# A nanobody against an XRE family transcriptional regulator

The target is an XRE family transcriptional regulator from Corynebacterium, possibly a single domain of it: MKNARECNSGRFLLSLNEIDLVKRRHKISTITELEGITGITRKTWREALATREPKPAVLQALAGLGARPNRVLVADDLQQAVA

The starting nanobody, numbered sequentially along its chain: QVQLQESGGGLVMTGGSLRLSCAVSGRTSSVKTMAWFRQAPGKEREFVSGMVLLKDITYSADSVKDRFTISRDKTKNTVYLQMNSLKPEDTAVYYCAASERPSFLGVTDPSKYDYWGQGTQVTVSS

Predicted complex (target, then binder):
Amino acid sequence: MKNARECNSGRFLLSLNEIDLVKRRHKISTITELEGITGITRKTWREALATREPKPAVLQALAGLGARPNRVLVADDLQQAVA
Amino acid sequence: QVQLQESGGGLVMTGGSLRLSCAVSGRTSSVKTMAWFRQAPGKEREFVSGMVLLKDITYSADSVKDRFTISRDKTKNTVYLQMNSLKPEDTAVYYCAASERPSFLGVTDPSKYDYWGQGTQVTVSS
Repeated sequence: MKNARECNSGRFLLSLNEIDLVKRRHKISTITELEGITGITRKTWREALATREPKPAVLQALAGLGARPNRVLVADDLQQAVA
Repeated sequence: QVQLQESGGGLVMTGGSLRLSCAVSGRTSSVKTMAWFRQAPGKEREFVSGMVLLKDITYSADSVKDRFTISRDKTKNTVYLQMNSLKPEDTAVYYCAASERPSFLGVTDPSKYDYWGQGTQVTVSS
């Protein structure tokens, strides 16, 4: 059984919109400030924002900054653009 | 090193208010996170409220979040805990703690804090 594409069709990604709302709420404007607040490195934040992979430490940091649990992830099984 | 000294504890009636202070001295620029913990007799030390000093981002335990407010005065290197609507279950020794780590993760974990004050007693009478 080799349906890896079926396994990838339902994965979840970080919501860039929710991350932006969290950053605005706390007046965070730079990745250096994200590191200084959360202790998560700039490299890890850059990778998270670029790949949107929901690593556990990043999810925990976003939760601590007030990210909404029902908004912090979005489904990746659609090819449609999200505005 | 970093030294912490609490003050402002005392006896207060149910429904009253107190403001605790934590004076920070020594290498104050190395401190990234401050928190208040409390310990009642026979109980484990528990998190009350904390602050990541970059942007003054605060977090409070659910049991106190509507009644207690953490704040600071940068010019005095002092962190405060304003305690309103006090209840007998708030009776405890209150400790100020500081960490050189900027991690918001583990803000509630006492093992993440490098420096501790001696504590100040708060007693809330019925």

All structures and binding outcomes here are computational predictions, and none has been measured.

## CDR2 and CDR3 around the target's I37

The first step, I57->L + S103->T + F104->Y, reduces predicted binding. In the starting nanobody, I57 of CDR2 lies against the target's H26, I37 and L65. In CDR3, F104 covers the target's T38 and G64, while S103 has no steady partner. The variant cannot be placed reliably, and any of the three mutations could be responsible. The starting design remains the parent sequence, the best so far, on which each step builds and against which it is judged.

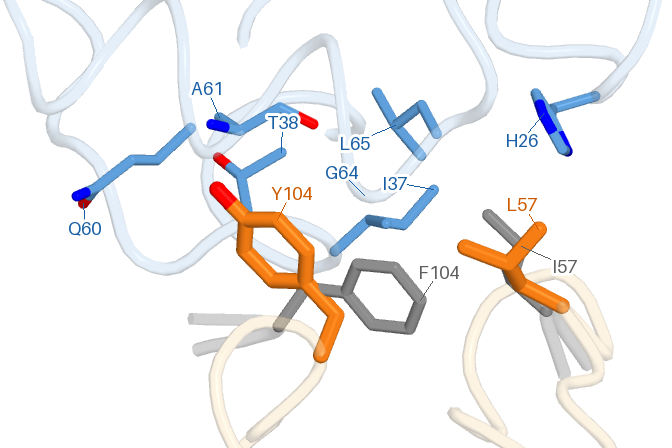
F104->Y and I57->L near the target's H26, I37, T38, G64 and L65, with old side chains in gray, new ones in orange and target residues in blue. Only one of the repeated predictions is pictured each time, with dashes for its possible hydrogen bonds; the description keeps to bonds found in a majority of the models.

With S103->R alone, the modelled interaction gets weaker. A small CDR3 side chain with no lasting target contact becomes long and positively charged, and the complex has no dependable pose. Arginine may crowd the loop, but the contacts offer no explanation.

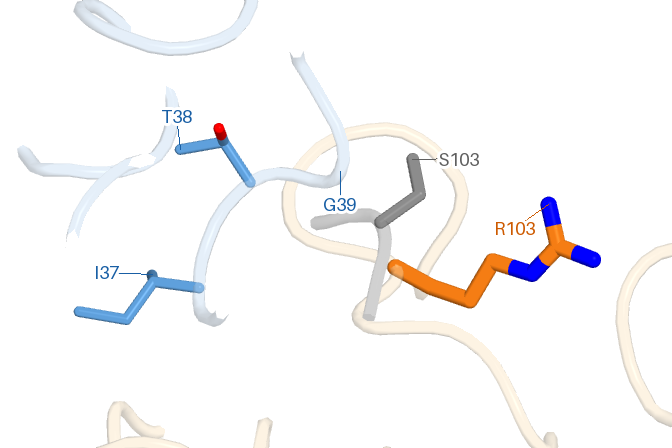
S103->R laid onto the earlier design's pose, beside the target's I37, T38 and G39.

S103->I ranks worse too, again without a trustworthy pose. Isoleucine is uncharged, so charge cannot be the common cause. Even without gripping the target, this position may influence the shape of CDR3. The serine stays.

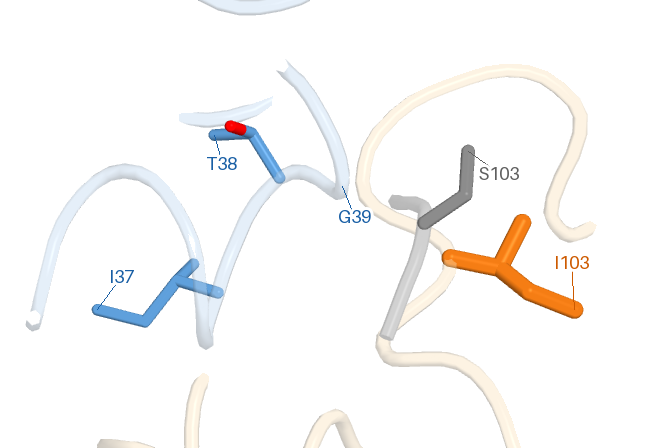
S103->I laid onto the earlier design's pose, with the target's I37, T38 and G39.

Predicted binding is reduced by V52->T + I57->T + L105->I. The nanobody's V52 and I57 both touch the target's I37, and its L105 rests against the target's Q60. The threonines bring hydroxyls into a hydrophobic contact, while isoleucine moves a branch closer to the CDR3 backbone. No convincing complex emerges, and the effects cannot be separated.

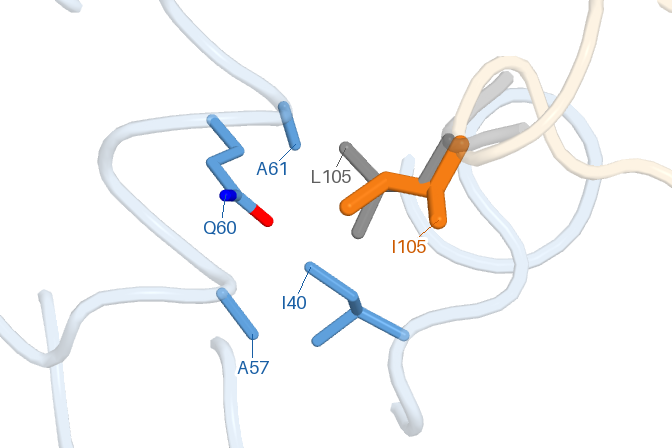
L105->I laid onto the earlier design's pose, near the target's I40, A57, Q60 and A61.

V52->T by itself also ranks worse and leaves the pose uncertain. Threonine has nearly the shape of valine, with a hydroxyl in place of a methyl, which makes this an informative comparison. The target's I37 side chain offers no hydrogen-bonding partner, so the likely cost is a polar group where this CDR2 position needs a nonpolar one.

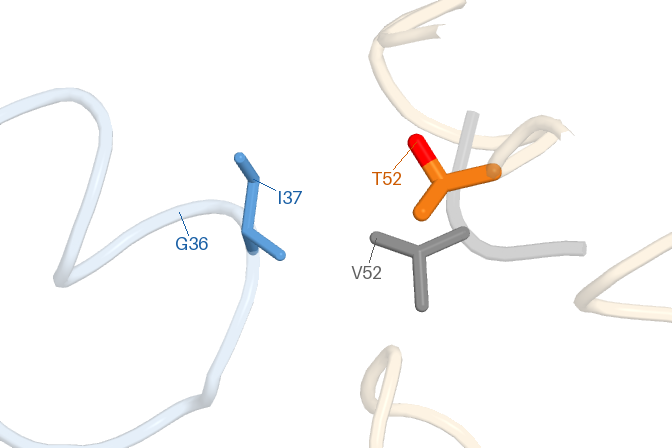
V52->T next to the target's G36 and I37.

The modelled interaction weakens with L54->N + I57->L + F104->A. In the parent sequence, L54 of CDR2 lies across the target's G36 and I37. This step makes that side chain polar, reshapes residue 57 and removes the ring that covers the target's T38 and G64. No reliable pose results, plausibly because too much hydrophobic surface is lost, and the mutations are dropped.

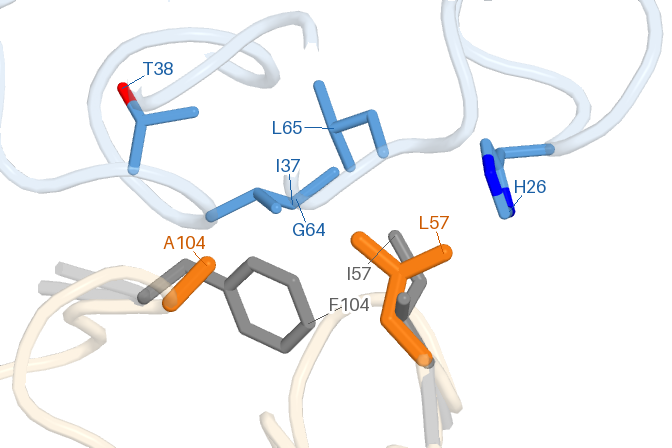
F104->A and I57->L laid onto the earlier design's pose, with the target's H26, I37, T38, G64 and L65.

F104->L improves predicted binding. Where the phenylalanine touches the target's T38 and G64, the leucine reaches I37, A61, G64 and L65, bridging two helical segments. Its smaller, branched side chain probably settles more easily into this largely nonpolar patch than a flat ring does. The variant becomes the parent sequence.

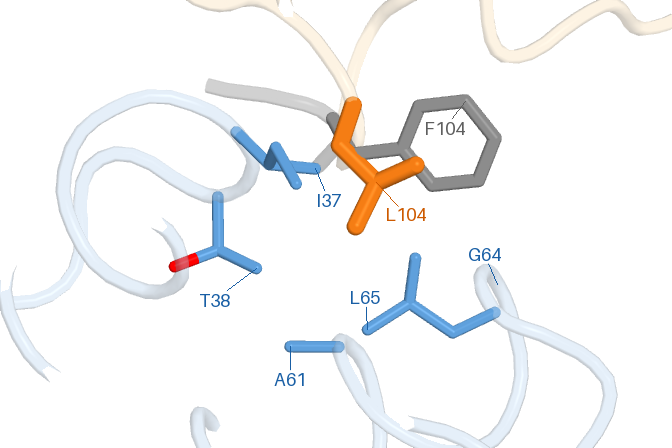
F104->L among the target's I37, T38, A61, G64 and L65.

## CDR3 and the target helix at A57 to L65

L54->N + P102->H + L105->F ranks far worse. In the parent sequence, L54 touches the target's E33, G36 and I37, P102 sits against G36, and L105 meets Q60 and A61. Glycine and alanine allow a close approach, which the larger histidine and phenylalanine could obstruct, and asparagine gives up hydrophobic contact. With no credible pose for the variant, these remain guesses.

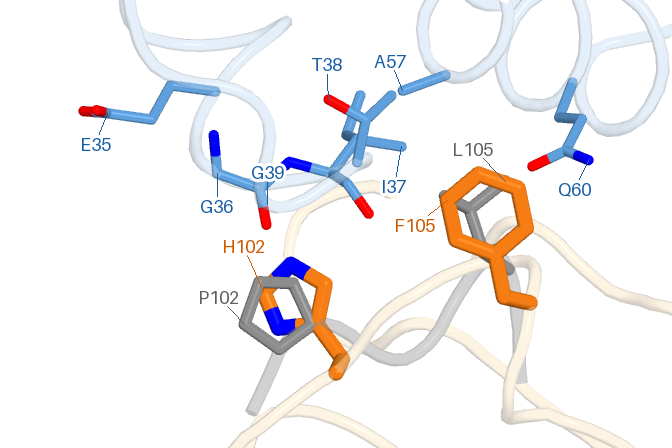
L105->F and P102->H laid onto the earlier design's pose, near the target's G36, I37, A57 and Q60.

With Y59->M + R101->K + L105->N, the modelled interaction gets stronger. N105 keeps the leucine's contacts with the target's Q60 and A61 and adds hydrogen bonds to the backbone of A57 and A61, while its own backbone bonds to Q60. A short amide is well suited to reaching a helix backbone beside such small residues.

In CDR2, M59 still touches the target's G64 but loses the tyrosine's hydrogen bond to that backbone, and I57 picks up contact with the target's L65. Residue 101 has no steady partner before or after. N105 looks the likeliest source of the gain, though this step does not isolate it. All three mutations are carried forward.

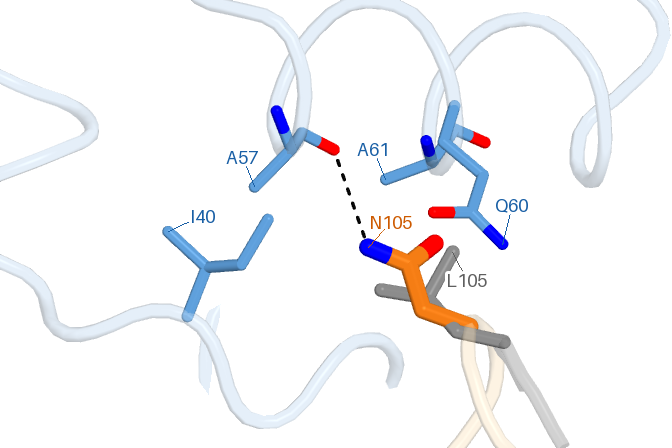
L105->N beside the target's I40, A57, Q60 and A61.

P102->L reduces predicted binding. The proline nestles against the target's G36, I37 and G39, whereas the leucine holds no steady contact. The change spreads: the nanobody's L104 loses the target's I37 and T38, and its I57 loses L65. New hydrogen bonds from the nanobody's K32 and S103 to the backbone of the target's G36 and T38 do not compensate. Proline probably both fits this shallow surface and holds CDR3 in shape, and it is retained.

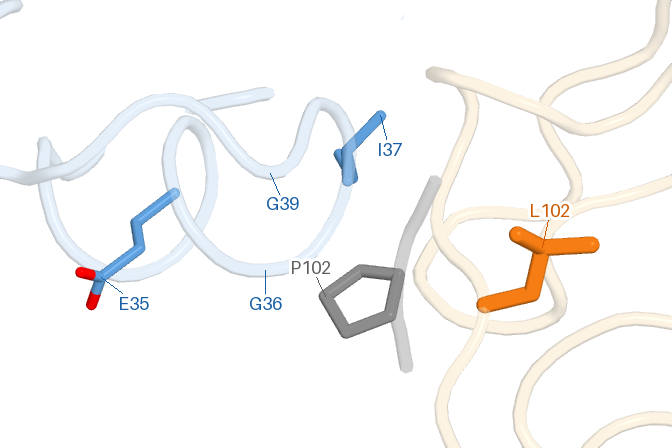
P102->L near the target's E35, G36, I37 and G39.

The modelled interaction is much weaker after L54->V + M59->Y + N105->L. Leucine at 105 touches only the target's Q60, and the asparagine's hydrogen bonds are gone. The shorter V54 keeps the target's G36 and I37 but no longer reaches E33, and I57 loses the target's L65. Y59 regains its bond to the G64 backbone, which is not enough to rescue this combination.

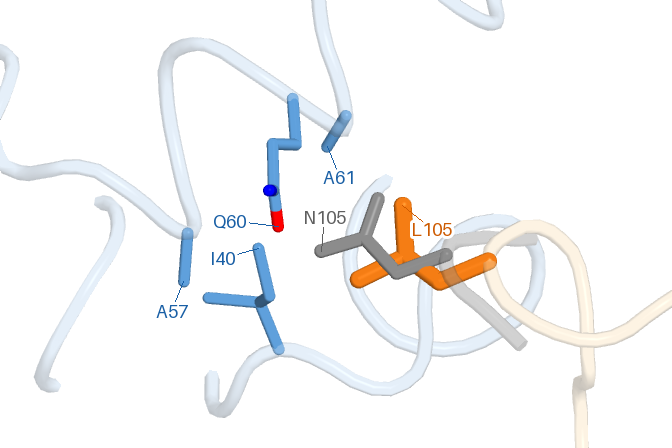
N105->L with the target's I40, A57, Q60 and A61.

## The rim of the interface and CDR2

Predicted binding is essentially unchanged by T108->S. Neither side chain at this CDR3 position makes steady contact with the target, so removing a methyl has little to act on. The parent sequence keeps its threonine.

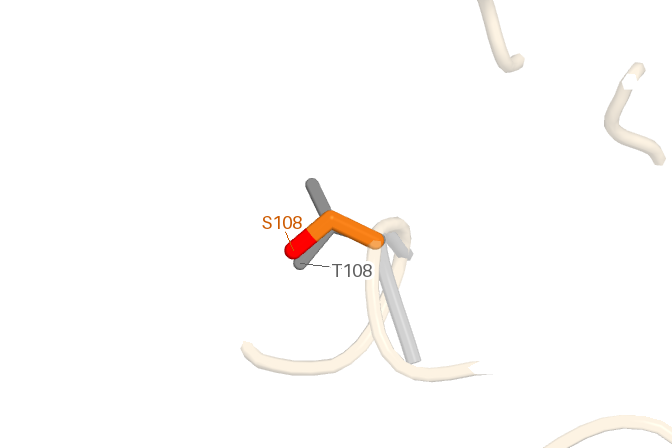
T108->S, with no target residue close enough to be drawn.

K55->E + I57->V + S103->T ranks far worse. In the parent sequence, K55 of CDR2 forms a salt bridge with the target's E33, hydrogen-bonds to the K27 backbone and leans on I37. Glutamate would put like charges together there, and valine shortens the side chain that spans the target's H26, I37 and L65.

The nanobody is now modelled in a different pose. E55 pairs with the target's R52 and hydrogen-bonds along S15 to N17, V57 touches the target's L16, and T103 bonds to the backbone of the target's L49. Charge reversal is a plausible cause of the move, though it is not tested alone. A new set of contacts can look attractive and still belong to a poorer model.

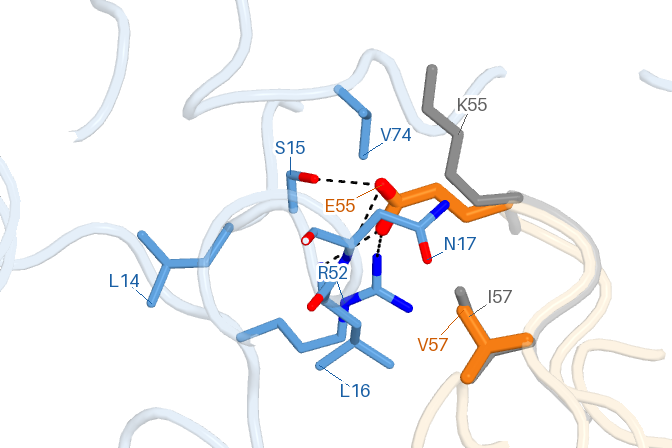
K55->E and I57->V, with the old binder laid onto the new pose near the target's S15, L16, N17, R52 and V74.

S103->N improves predicted binding and joins the parent sequence. The contacts do not account for this: serine grazes the target's I37 and T38, asparagine grazes only I37, and the nanobody's M59 loses touch with the target's G64. Asparagine may favor a useful CDR3 conformation. A preference for a compact polar residue would also fit the results with arginine and isoleucine, although those come from an earlier parent sequence.

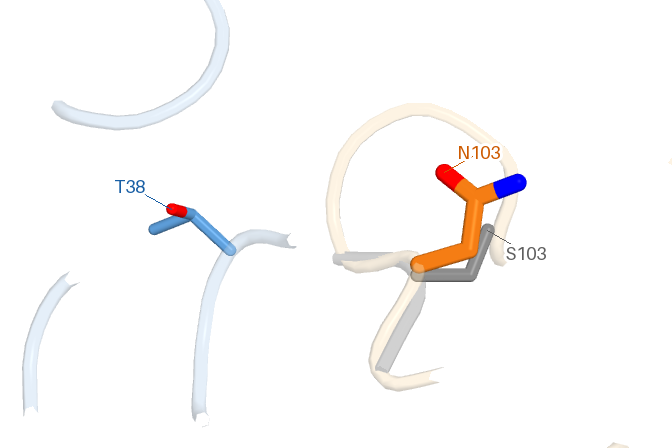
S103->N beside the target's T38.

L54->Y greatly weakens the modelled interaction. The leucine lies close against the target's G36 and I37, and with tyrosine no dependable pose is found. A long, rigid ring with a polar tip probably cannot lie against this helix as the leucine does.

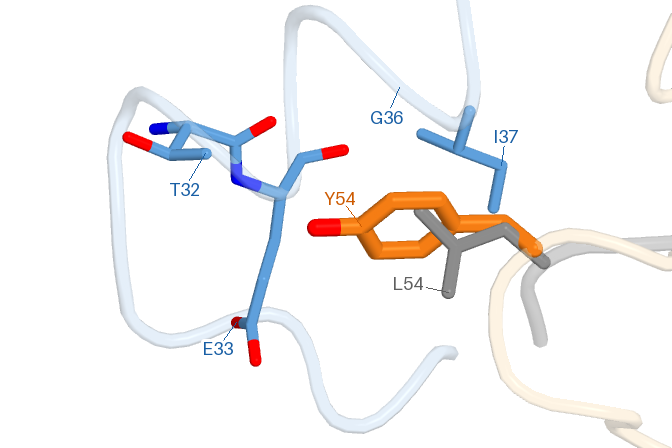
L54->Y near the target's T32, E33, G36 and I37.

Predicted binding also falls sharply with V52->E + L54->Y + N105->H, and the nanobody's placement is uncertain. Besides repeating the tyrosine, this step puts a charge where V52 meets the target's I37, and swaps the amide that bonds to the target's A57 and A61 for a ring. Since L54->Y causes a large drop by itself, little can be concluded about the other two.

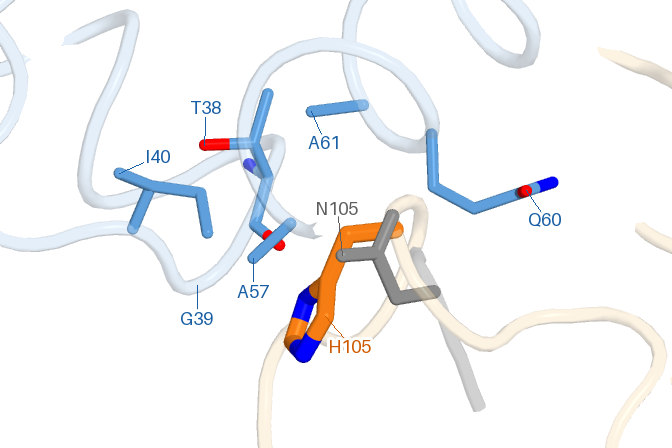
N105->H with the target's T38, I40, A57, Q60 and A61.

## CDR3 positions 104 and 105

K101->R + L104->F + N105->L, which restores three starting residues, ranks worse. Residue 101 still has no steady partner. F104 touches the same target residues as the leucine now does, I37, T38, A61, G64 and L65, so any leucine advantage presumably lies in the quality of the fit. The clearest change is at 105, where leucine contacts the target's I40, Q60 and A61 but makes no hydrogen bonds. Their loss may contribute to the drop.

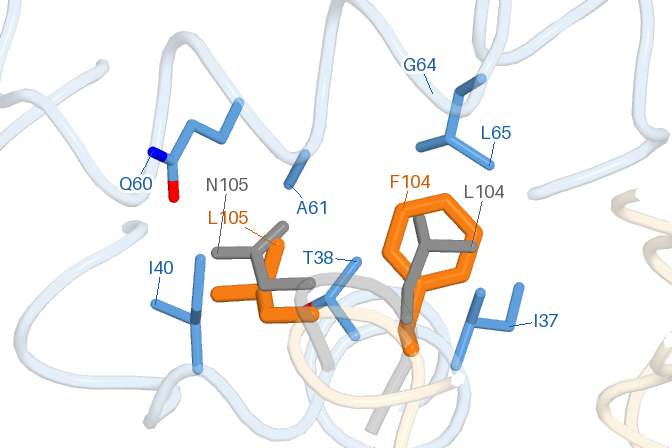
L104->F and N105->L against the target's I37, T38, I40, Q60, A61, G64 and L65.

With N105->D, predicted binding is greatly reduced. Aspartate is nearly the same size as asparagine, yet it only brushes the target's Q60 and the hydrogen bonds disappear. Asparagine's amide can donate hydrogen bonds to backbone carbonyls such as those of the target's A57 and A61, whereas a carboxylate cannot and is costly to bury. This single mutation is the best evidence that the amide matters.

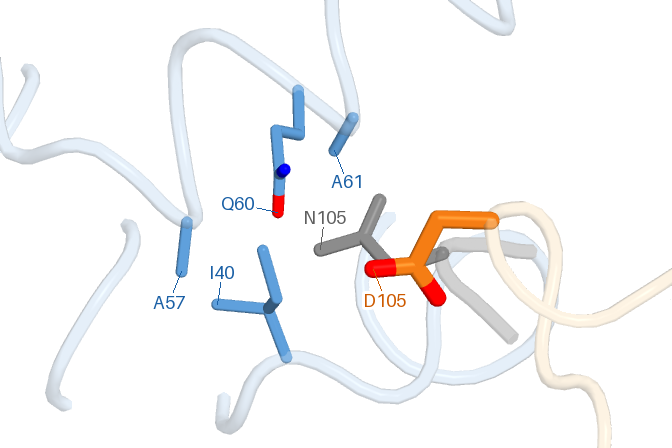
N105->D near the target's I40, A57, Q60 and A61.

L104->Y makes the modelled interaction far weaker. The leucine sits among the target's I37, T38, A61, G64 and L65, and the tyrosine variant has no reliable pose. Phenylalanine can occupy this patch, so the added hydroxyl, through its length or its polarity, is probably what the site cannot accommodate.

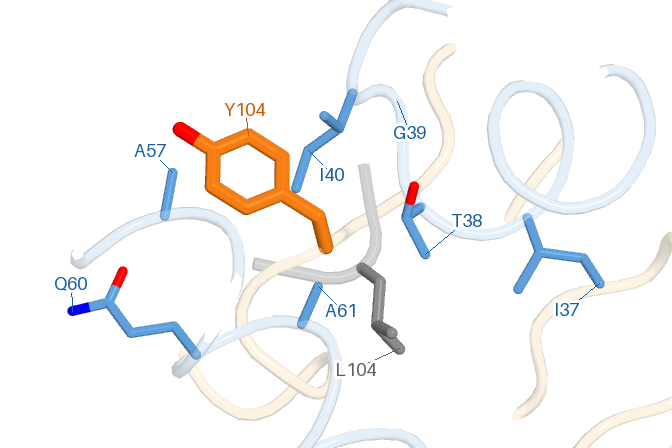
L104->Y with the target's I37, T38, I40, Q60 and A61.

## What this target wants from a binder

The best design carries Y59->M + R101->K + S103->N + F104->L + L105->N. It ranks far better than the start, with moderate confidence in its predicted interface.

Its sequence is: QVQLQESGGGLVMTGGSLRLSCAVSGRTSSVKTMAWFRQAPGKEREFVSGMVLLKDITMSADSVKDRFTISRDKTKNTVYLQMNSLKPEDTAVYYCAASEKPNLNGVTDPSKYDYWGQGTQVTVSS

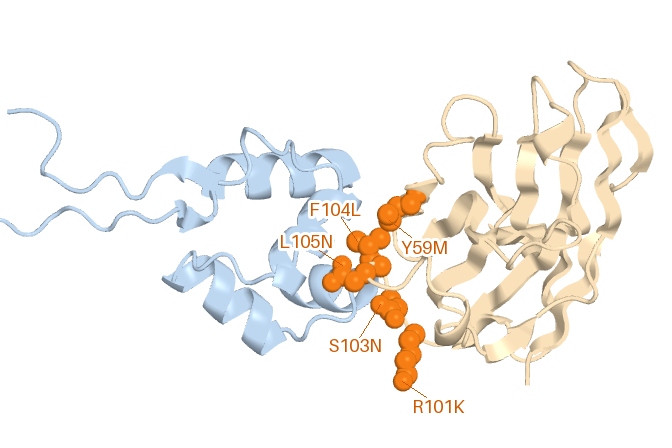
The whole final complex, with the target in pale blue, the nanobody in pale orange and the side chains that differ from the start as orange spheres.

The predictions favor a close-fitting aliphatic cluster around the target's I37, made from V52, L54 and I57 in CDR2 and P102 and L104 in CDR3. Leucine is the best residue tried at 104, where it spans the target's I37, T38, A61, G64 and L65. Proline at 102 appears to support that arrangement, and asparagine is favored at 103 for reasons the contacts leave open.

Beside this cluster, the models favor specific polar partners: a neutral amide at the nanobody's 105 for the backbone of the target's A57 and A61, and a positive side chain at 55 for the target's E33 and K27 backbone. The case for K55 and I57 rests on their contacts and on combined mutations only. M59 and K101 have no demonstrated benefit of their own, and position 108 tolerates serine.

The predictions argue against a polar group at 52, tyrosine at 54 or 104, leucine in place of P102, arginine or isoleucine at 103, and a negative charge at 105 or, less certainly, at 55.